Scientist: The target is a DUF1488 domain-containing protein from Burkholderiaceae: MPLPSIYLTAPMASTDSEIWFSAFGFGWGYAAYALTPDTLREHLGAADTSHRQLLLAFELNRQRILRAVALCPLPLDGERVTLLPSDL

The starting binder is a nanobody: QGQLVESGGGLVQPGGSLRLSCADAGDTFSLSFIAWYRQAPGKERELVARITTGGSTKYADFVKGRFTISRDNAKSTLYLQMNSLKPEDTAMYYCARVQEHPDGYGLTVYWGQGTRVTVSA

Modelled complex:
Amino acid sequence: MPLPSIYLTAPMASTDSEIWFSAFGFGWGYAAYALTPDTLREHLGAADTSHRQLLLAFELNRQRILRAVALCPLPLDGERVTLLPSDL
Amino acid sequence: QGQLVESGGGLVQPGGSLRLSCADAGDTFSLSFIAWYRQAPGKERELVARITTGGSTKYADFVKGRFTISRDNAKSTLYLQMNSLKPEDTAMYYCARVQEHPDGYGLTVYWGQGTRVTVSA
Repeated sequence: MPLPSIYLTAPMASTDSEIWFSAFGFGWGYAAYALTPDTLREHLGAADTSHRQLLLAFELNRQRILRAVALCPLPLDGERVTLLPSDL
Repeated sequence: QGQLVESGGGLVQPGGSLRLSCADAGDTFSLSFIAWYRQAPGKERELVARITTGGSTKYADFVKGRFTISRDNAKSTLYLQMNSLKPEDTAMYYCARVQEHPDGYGLTVYWGQGTRVTVSA
């Protein structure tokens, strides 16, 4: 059987300056995720914690983020999971 | 590119140890994000351990310090040292490698054929 392809949705910034997104793939599933401003700044190259810089850091690291979530177990309860630096 | 070939499985008594290996002939092994998964009869495949390109490791909760993932980039080989084995660890063990799509937007996880581990008295 063909292996599922996995993708990310477009990111959005929450009112708490987290970056929210989801991973999905037919035959794989769906999971919601968040990256904190600290993770984006300290590990993904955001210049500051403005929404513009956090979203830019996400886009510049999209494939690294996708790889991390594609290998994580799917969350059991459907709640948004915060990615930690150790996941990257 | 490269094929994933697992080895090192077998029959072992409870409390025993096994060392699983996963060889990849591809020239990107040192840059690969790779993991061990297992699938017991009647269950879904589950993460056992993974190692990032930067060398960071993560283990499933059921491992509880009994297993160690490592890689040897010179040999293009991923290892899983399994100690204190329990009957619950009986499963087919697979290694996995990530393939990024050329368009930059998706990826696929590739799986090896698996190696069987049986833990029984």

Where does it sit?

Colleague: On the target's helix from Gln63 to Leu71 and the loop after it, flanked by the N-terminal stretch from Leu3 to Tyr7 and the C-terminal Ser86 to Leu88. CDR1 meets the helix, CDR2 the C-terminus, and CDR3 both the helix and the N-terminus. Numbering is sequential along each chain, not by an antibody scheme. All structures and binding effects here are computed, not measured.

Scientist: Is binding better after p.Phe33Tyr with p.Tyr105Gly, or not?

Colleague: Not better; it's predicted to be about unchanged, so the starting design remains our template. Either ring at CDR1 position 33 rests on the target's Arg67 and Leu71. CDR3 position 105 only grazes the target before and after, which may be why its ring is dispensable.

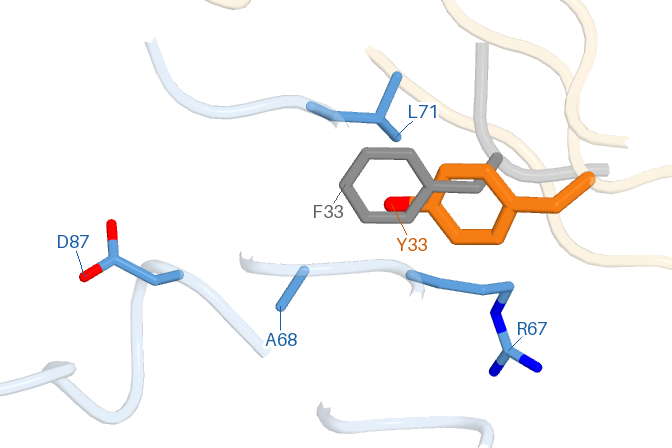
The p.Phe33Tyr substitution near target Arg67 and Leu71, with the old side chain gray, the new one orange and target residues blue. Dashes in these pictures mark polar contacts in a single prediction; the description keeps to bonds found in a majority of the models.

Scientist: How's binding affected by p.Gly106Arg with p.Thr108Pro?

Colleague: Very negatively, in the prediction. In the template, Gly106 skims the target's Ile6 and Tyr7, and Thr108 lies against its Leu3. The new design can't be placed reliably, so contacts offer no explanation. Removing glycine and adding proline both restrict a backbone, so CDR3 may lose its shape.

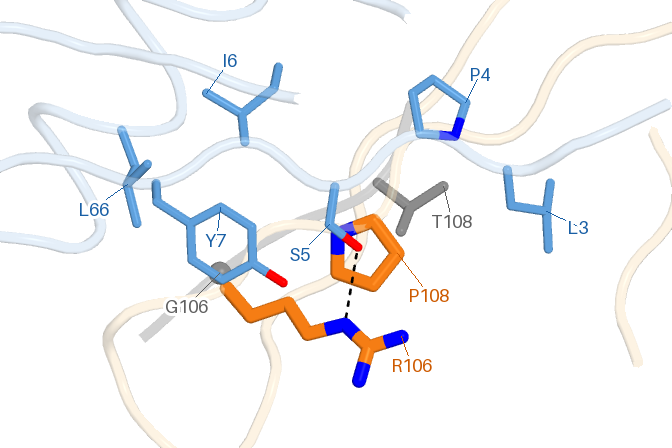
The p.Gly106Arg and p.Thr108Pro substitutions, with target Leu3 to Tyr7 and Leu66.

Scientist: Will p.Phe33Pro with p.Glu100Asp let the binder engage the target more strongly?

Colleague: Yes, far more strongly, as modelled, and this becomes the template. Pro33 covers the target's Arg67 and Leu71 as phenylalanine does. The shorter Asp100 keeps the salt bridge to target Arg67 and adds packing and a hydrogen bond to Gln63. The binder's Val109 gains a backbone hydrogen bond with target Pro4, while its His101 shifts from target Ser5 to Tyr7. Smaller side chains may seat the helix better, but neither substitution can be credited alone.

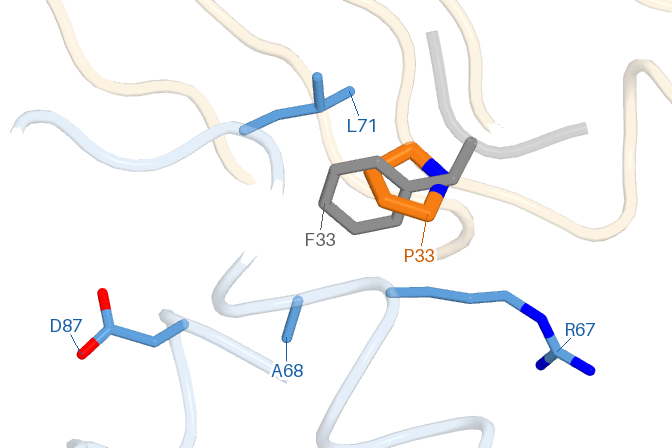
The p.Phe33Pro substitution beside target Arg67 and Leu71.

Scientist: Is p.Thr52Arg with p.Val109Leu likely to strengthen binding?

Colleague: No, it's expected to weaken it. Arg52 reaches the backbone of target Asp87 and Leu88, which threonine only brushes, and Leu109 keeps valine's contacts. But the binder's Arg50 loses its salt bridge to Asp87, and its Ala35 and Val98 leave target Leu71. The new hydrogen bonds apparently don't compensate.

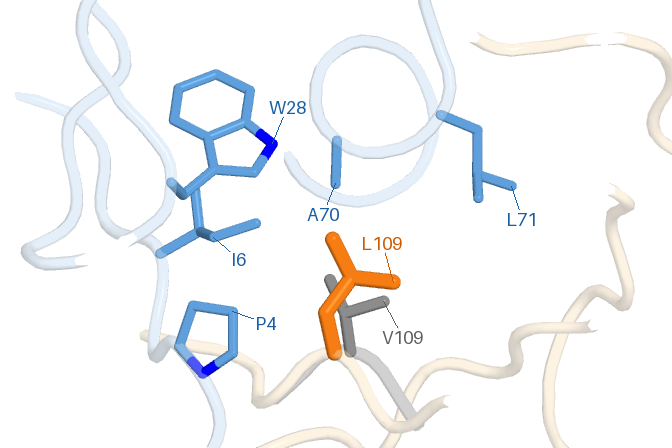
The p.Val109Leu substitution among target Pro4, Ile6, Ala70 and Leu71.

Scientist: Evaluate p.Leu31Ile: better binder, worse binder, or equivalent?

Colleague: A worse binder, by prediction. Leu31 in CDR1 hardly reaches the target's Arg67, and isoleucine makes no lasting contact. So small a difference doesn't explain the drop.

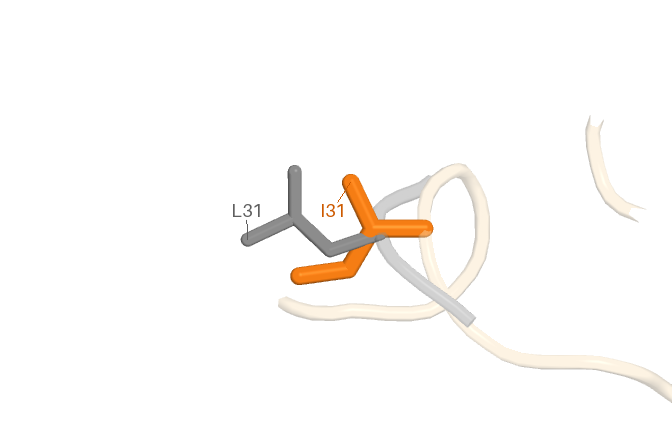
The p.Leu31Ile substitution, with no target residue near enough to draw.

Scientist: Is binding better after p.Tyr105His with p.Leu107Asn, or not?

Colleague: Not better; it's computed to be much the same. His105 gives up tyrosine's contact with target Arg62. Asn107 loses leucine's packing against target Ile6, Arg67 and Ala70, but keeps the backbone hydrogen bond to Ile6 and adds a bond to Leu66's backbone. That, and new packing by the binder's Tyr37 and Arg50 on target Leu71, may offset the losses.

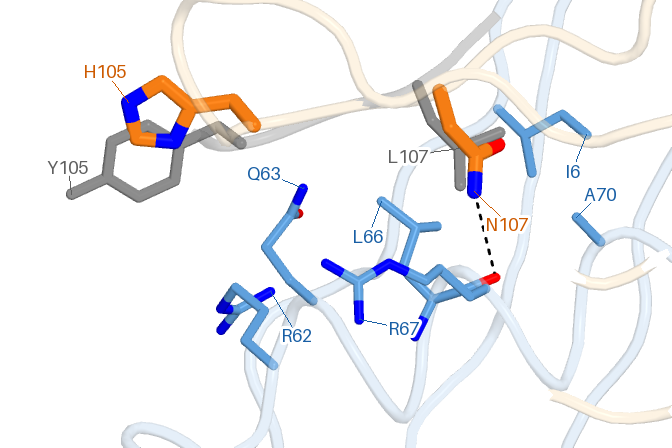
The p.Leu107Asn and p.Tyr105His substitutions, with target Ile6, Arg62 and Leu66.

Scientist: How's binding affected by p.Ser56Gly?

Colleague: It isn't, really, in the model. Ser56 in CDR2 hydrogen-bonds to the backbone of target Ser86, while glycine has no stable contact. That bond seems to contribute little, perhaps because water can replace it. The template stays.

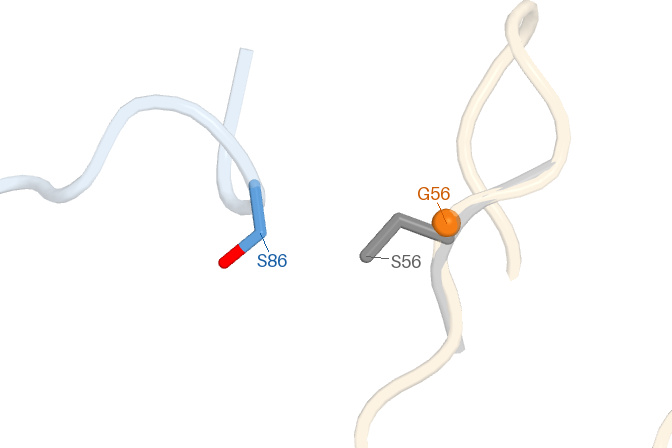
The p.Ser56Gly substitution next to target Ser86.

Scientist: Will p.Ile34Phe let the binder engage the target more strongly?

Colleague: Yes, more strongly, the prediction says, and Phe34 joins the template. Both residues only graze target Leu71, so the effect is probably indirect, perhaps through packing beneath CDR1. The binder's Val109 settles onto target Ala70 and Leu71, giving up its backbone bond with Pro4, and the binder's His101 returns to target Ser5.

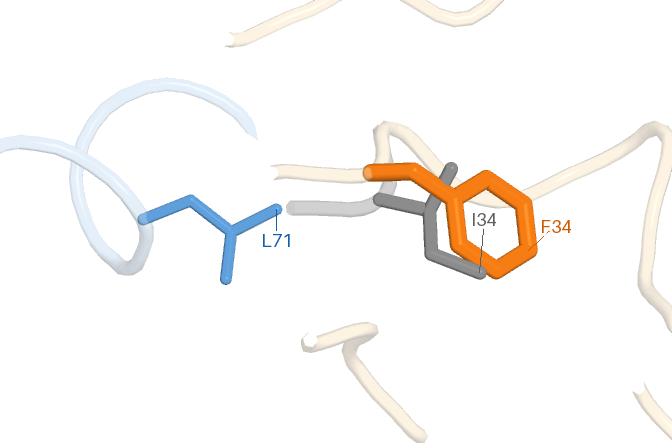
The p.Ile34Phe substitution with target Leu71.

Scientist: Is p.Val109Pro likely to strengthen binding?

Colleague: No, weaker binding is predicted. Proline leaves the target's Ala70 and Leu71 for Leu3, where it packs and makes a backbone hydrogen bond. The binder's Thr108 and Tyr110 slide from Leu3 to target Pro2. Extra contact with the N-terminus seems a poor trade for that hydrophobic patch on the helix.

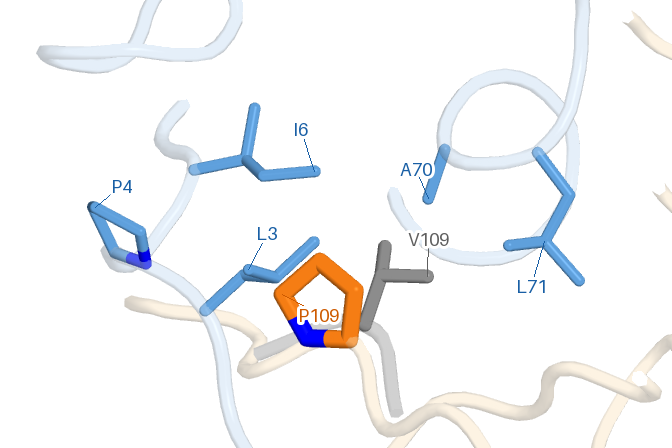
The p.Val109Pro substitution with target Leu3, Ala70 and Leu71.

Scientist: Evaluate p.Leu31Phe with p.Val98Pro: better binder, worse binder, or equivalent?

Colleague: A better binder, as computed, and both enter the template. Phe31 has no persistent target contact, and Pro98 sits on target Arg67 and Leu71 just as valine does. Elsewhere, the binder's Arg50 gains packing on target Cys72, and its Lys58 a hydrogen bond to target Ser86. Proline might steady the base of CDR3, though its effect can't be separated from Phe31's.

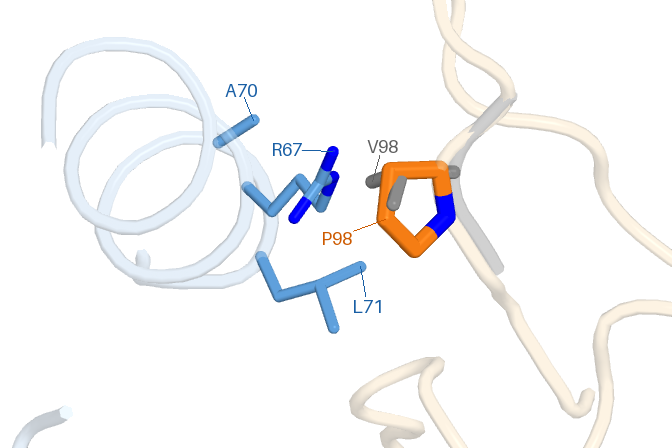
The p.Val98Pro substitution beside target Arg67, Ala70 and Leu71.

Scientist: Is binding better after p.Pro33Phe with p.His101Asp, or not?

Colleague: It's predicted to be worse. Phe33 keeps target Arg67 but exchanges Leu71 for Ala68 and Leu88. Asp101 retains the hydrogen bond to target Ser5 without histidine's packing, and the binder's Lys58 lets go of target Ser86. Either substitution could be responsible.

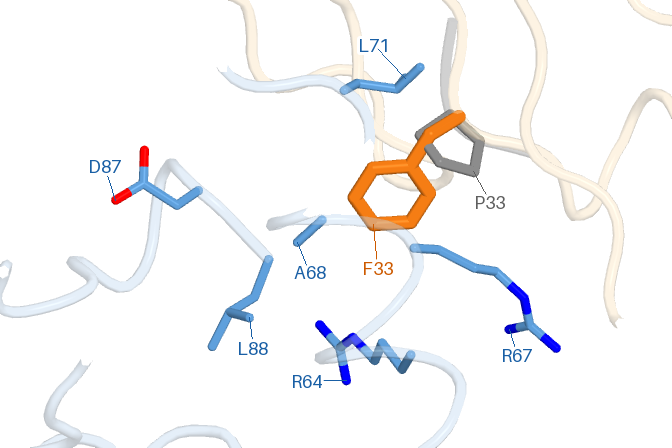
The p.Pro33Phe substitution among target Arg67, Ala68, Leu71 and Leu88.

Scientist: How's binding affected by p.Thr108Met with p.Val109Trp?

Colleague: Negatively, and by a large predicted margin. Met108 loses threonine's contact with target Leu3, which Trp109 picks up while still touching Ala70 and Leu71. Meanwhile, the binder's Ala35 and Tyr37 lose their packing and hydrogen bond, respectively, to Leu71, and its Pro33 leaves target Arg67. The added bulk may wedge the helix away.

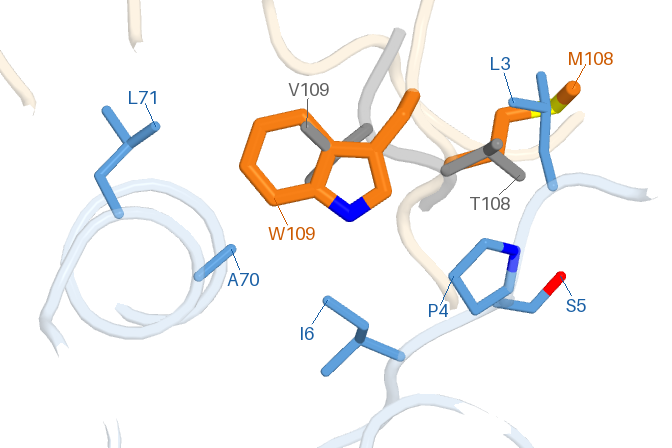
The p.Val109Trp and p.Thr108Met substitutions, with target Leu3, Ala70 and Leu71.

Scientist: Will p.Leu107Ile let the binder engage the target more strongly?

Colleague: No, about as strongly, in the model. Isoleucine keeps the backbone bond with target Ile6 and the packing against Ile6, Leu66 and Ala70, dropping only Arg67. This hydrophobic patch appears to accept either isomer, and the template keeps leucine.

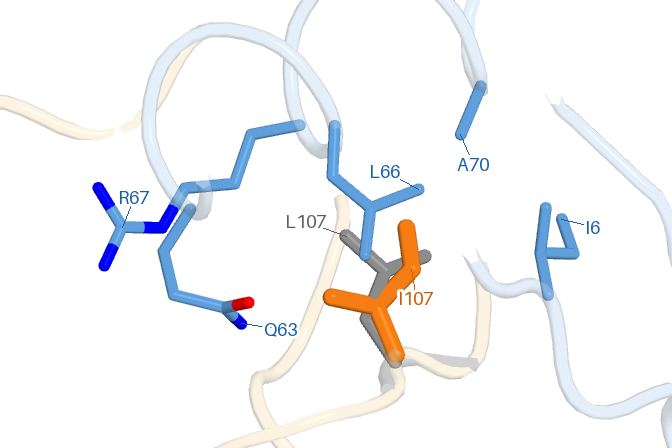
The p.Leu107Ile substitution among target Ile6, Leu66, Arg67 and Ala70.

Scientist: Is p.Leu107Trp with p.Tyr110Trp likely to strengthen binding?

Colleague: No, it's expected to weaken it greatly. Trp107 keeps the backbone bond, but its side chain abandons target Ile6 and Ala70 and lies along Gln63, Leu66 and Arg67. The binder's Val109 also loses target Leu71. Trp110 touches target Leu3 as tyrosine does, so crowding at 107 is plausible, though not isolated.

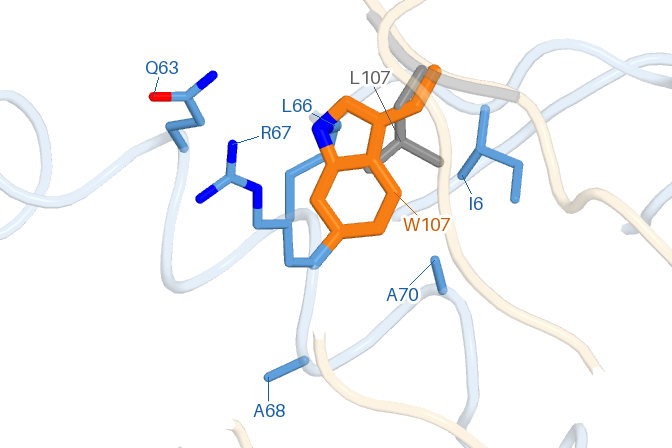
The p.Leu107Trp substitution with target Ile6, Gln63, Leu66 and Arg67.

Scientist: Evaluate p.Val109Pro on the present template: better binder, worse binder, or equivalent?

Colleague: Again a worse binder, by prediction. This time proline rests on target Ile6, but it still leaves Ala70 and Leu71. The same loss in both templates suggests that this helix contact matters.

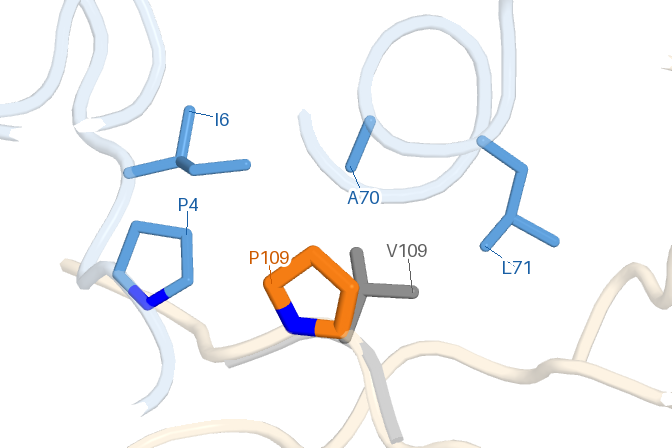
The p.Val109Pro substitution with target Pro4, Ile6, Ala70 and Leu71.

Scientist: Is binding better after p.Arg50Leu with p.Asp100Glu, or not?

Colleague: No, the modelled binding is worse. Leu50 touches target Leu71, but forfeits arginine's salt bridge to Asp87 and its packing on Cys72. Glu100 still pairs with target Arg67, yet touches Gln63 without a hydrogen bond. Either lost polar interaction could account for the decline.

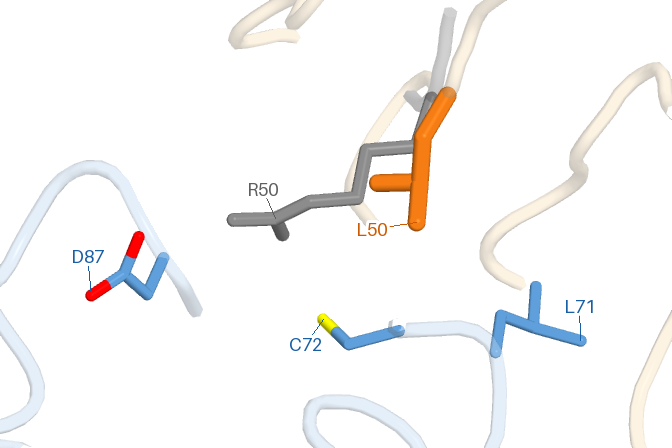
The p.Arg50Leu substitution near target Leu71, Cys72 and Asp87.

Scientist: How's binding affected by p.Pro33Tyr with p.Val109Ile?

Colleague: Very negatively, as computed. Both positions lose target Leu71: Tyr33 reaches instead to the target's Ala68 and Leu88 backbone, and Ile109 to its Ile6. The binder's Tyr37 also loses its hydrogen bond to Leu71. Together, the larger side chains seem to spoil the fit around that leucine.

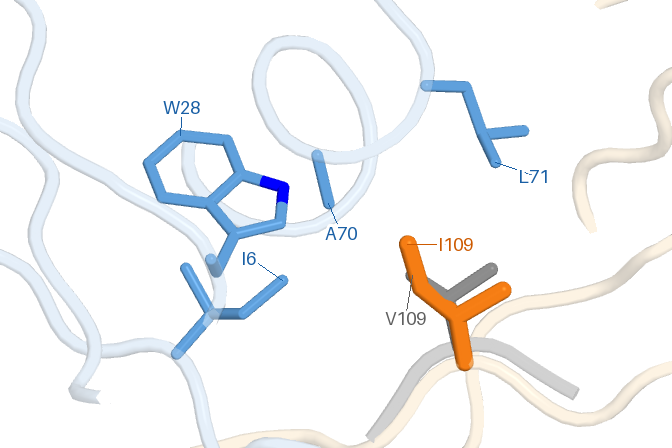
The p.Val109Ile substitution among target Ile6, Trp28, Ala70 and Leu71.

Scientist: Which design comes out best overall?

Colleague: The one carrying p.Leu31Phe, p.Phe33Pro, p.Ile34Phe, p.Val98Pro and p.Glu100Asp. It's predicted to bind far better than the start, with a confidently modelled interface. Its sequence is: QGQLVESGGGLVQPGGSLRLSCADAGDTFSFSPFAWYRQAPGKERELVARITTGGSTKYADFVKGRFTISRDNAKSTLYLQMNSLKPEDTAMYYCARPQDHPDGYGLTVYWGQGTRVTVSA

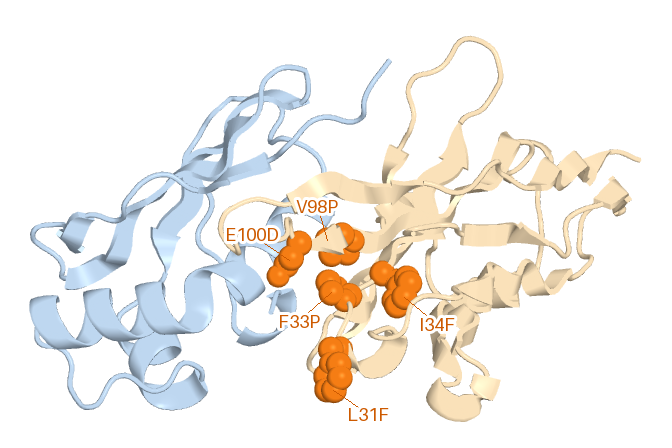
The final complex, with the target pale blue, the binder pale orange and side chains that differ from the start as orange spheres.

Scientist: So what does this target want from a binder?

Colleague: The predictions favor compact, nonpolar side chains around the target's Leu71: the binder's Pro33, Ala35, Pro98 and Val109, with Tyr37 bonding to that leucine's backbone. They also favor complementary charges on either side, with the binder's Asp100 facing target Arg67 and Gln63, and its Arg50 and Lys58 facing target Asp87. Binder position 107 pairs with the backbone of target Ile6 and suits a medium-sized side chain: leucine, isoleucine or, alongside His105, asparagine. The binder's His101, Thr108 and Tyr110 cover the target's N-terminal stretch, and Phe34 appears to help indirectly, while the side chains at 56 and 105 seem to matter little.

The predictions argue against proline at binder position 109 and isoleucine at 31. Less certainly, because the evidence comes from paired substitutions, they disfavor aromatic rings at 33, tryptophan at 107, anything larger than valine at 109, removing Arg50's charge, and combining Arg106 with Pro108. Above all, they favor keeping a close fit on the target's helix over reaching for extra contacts at its edges.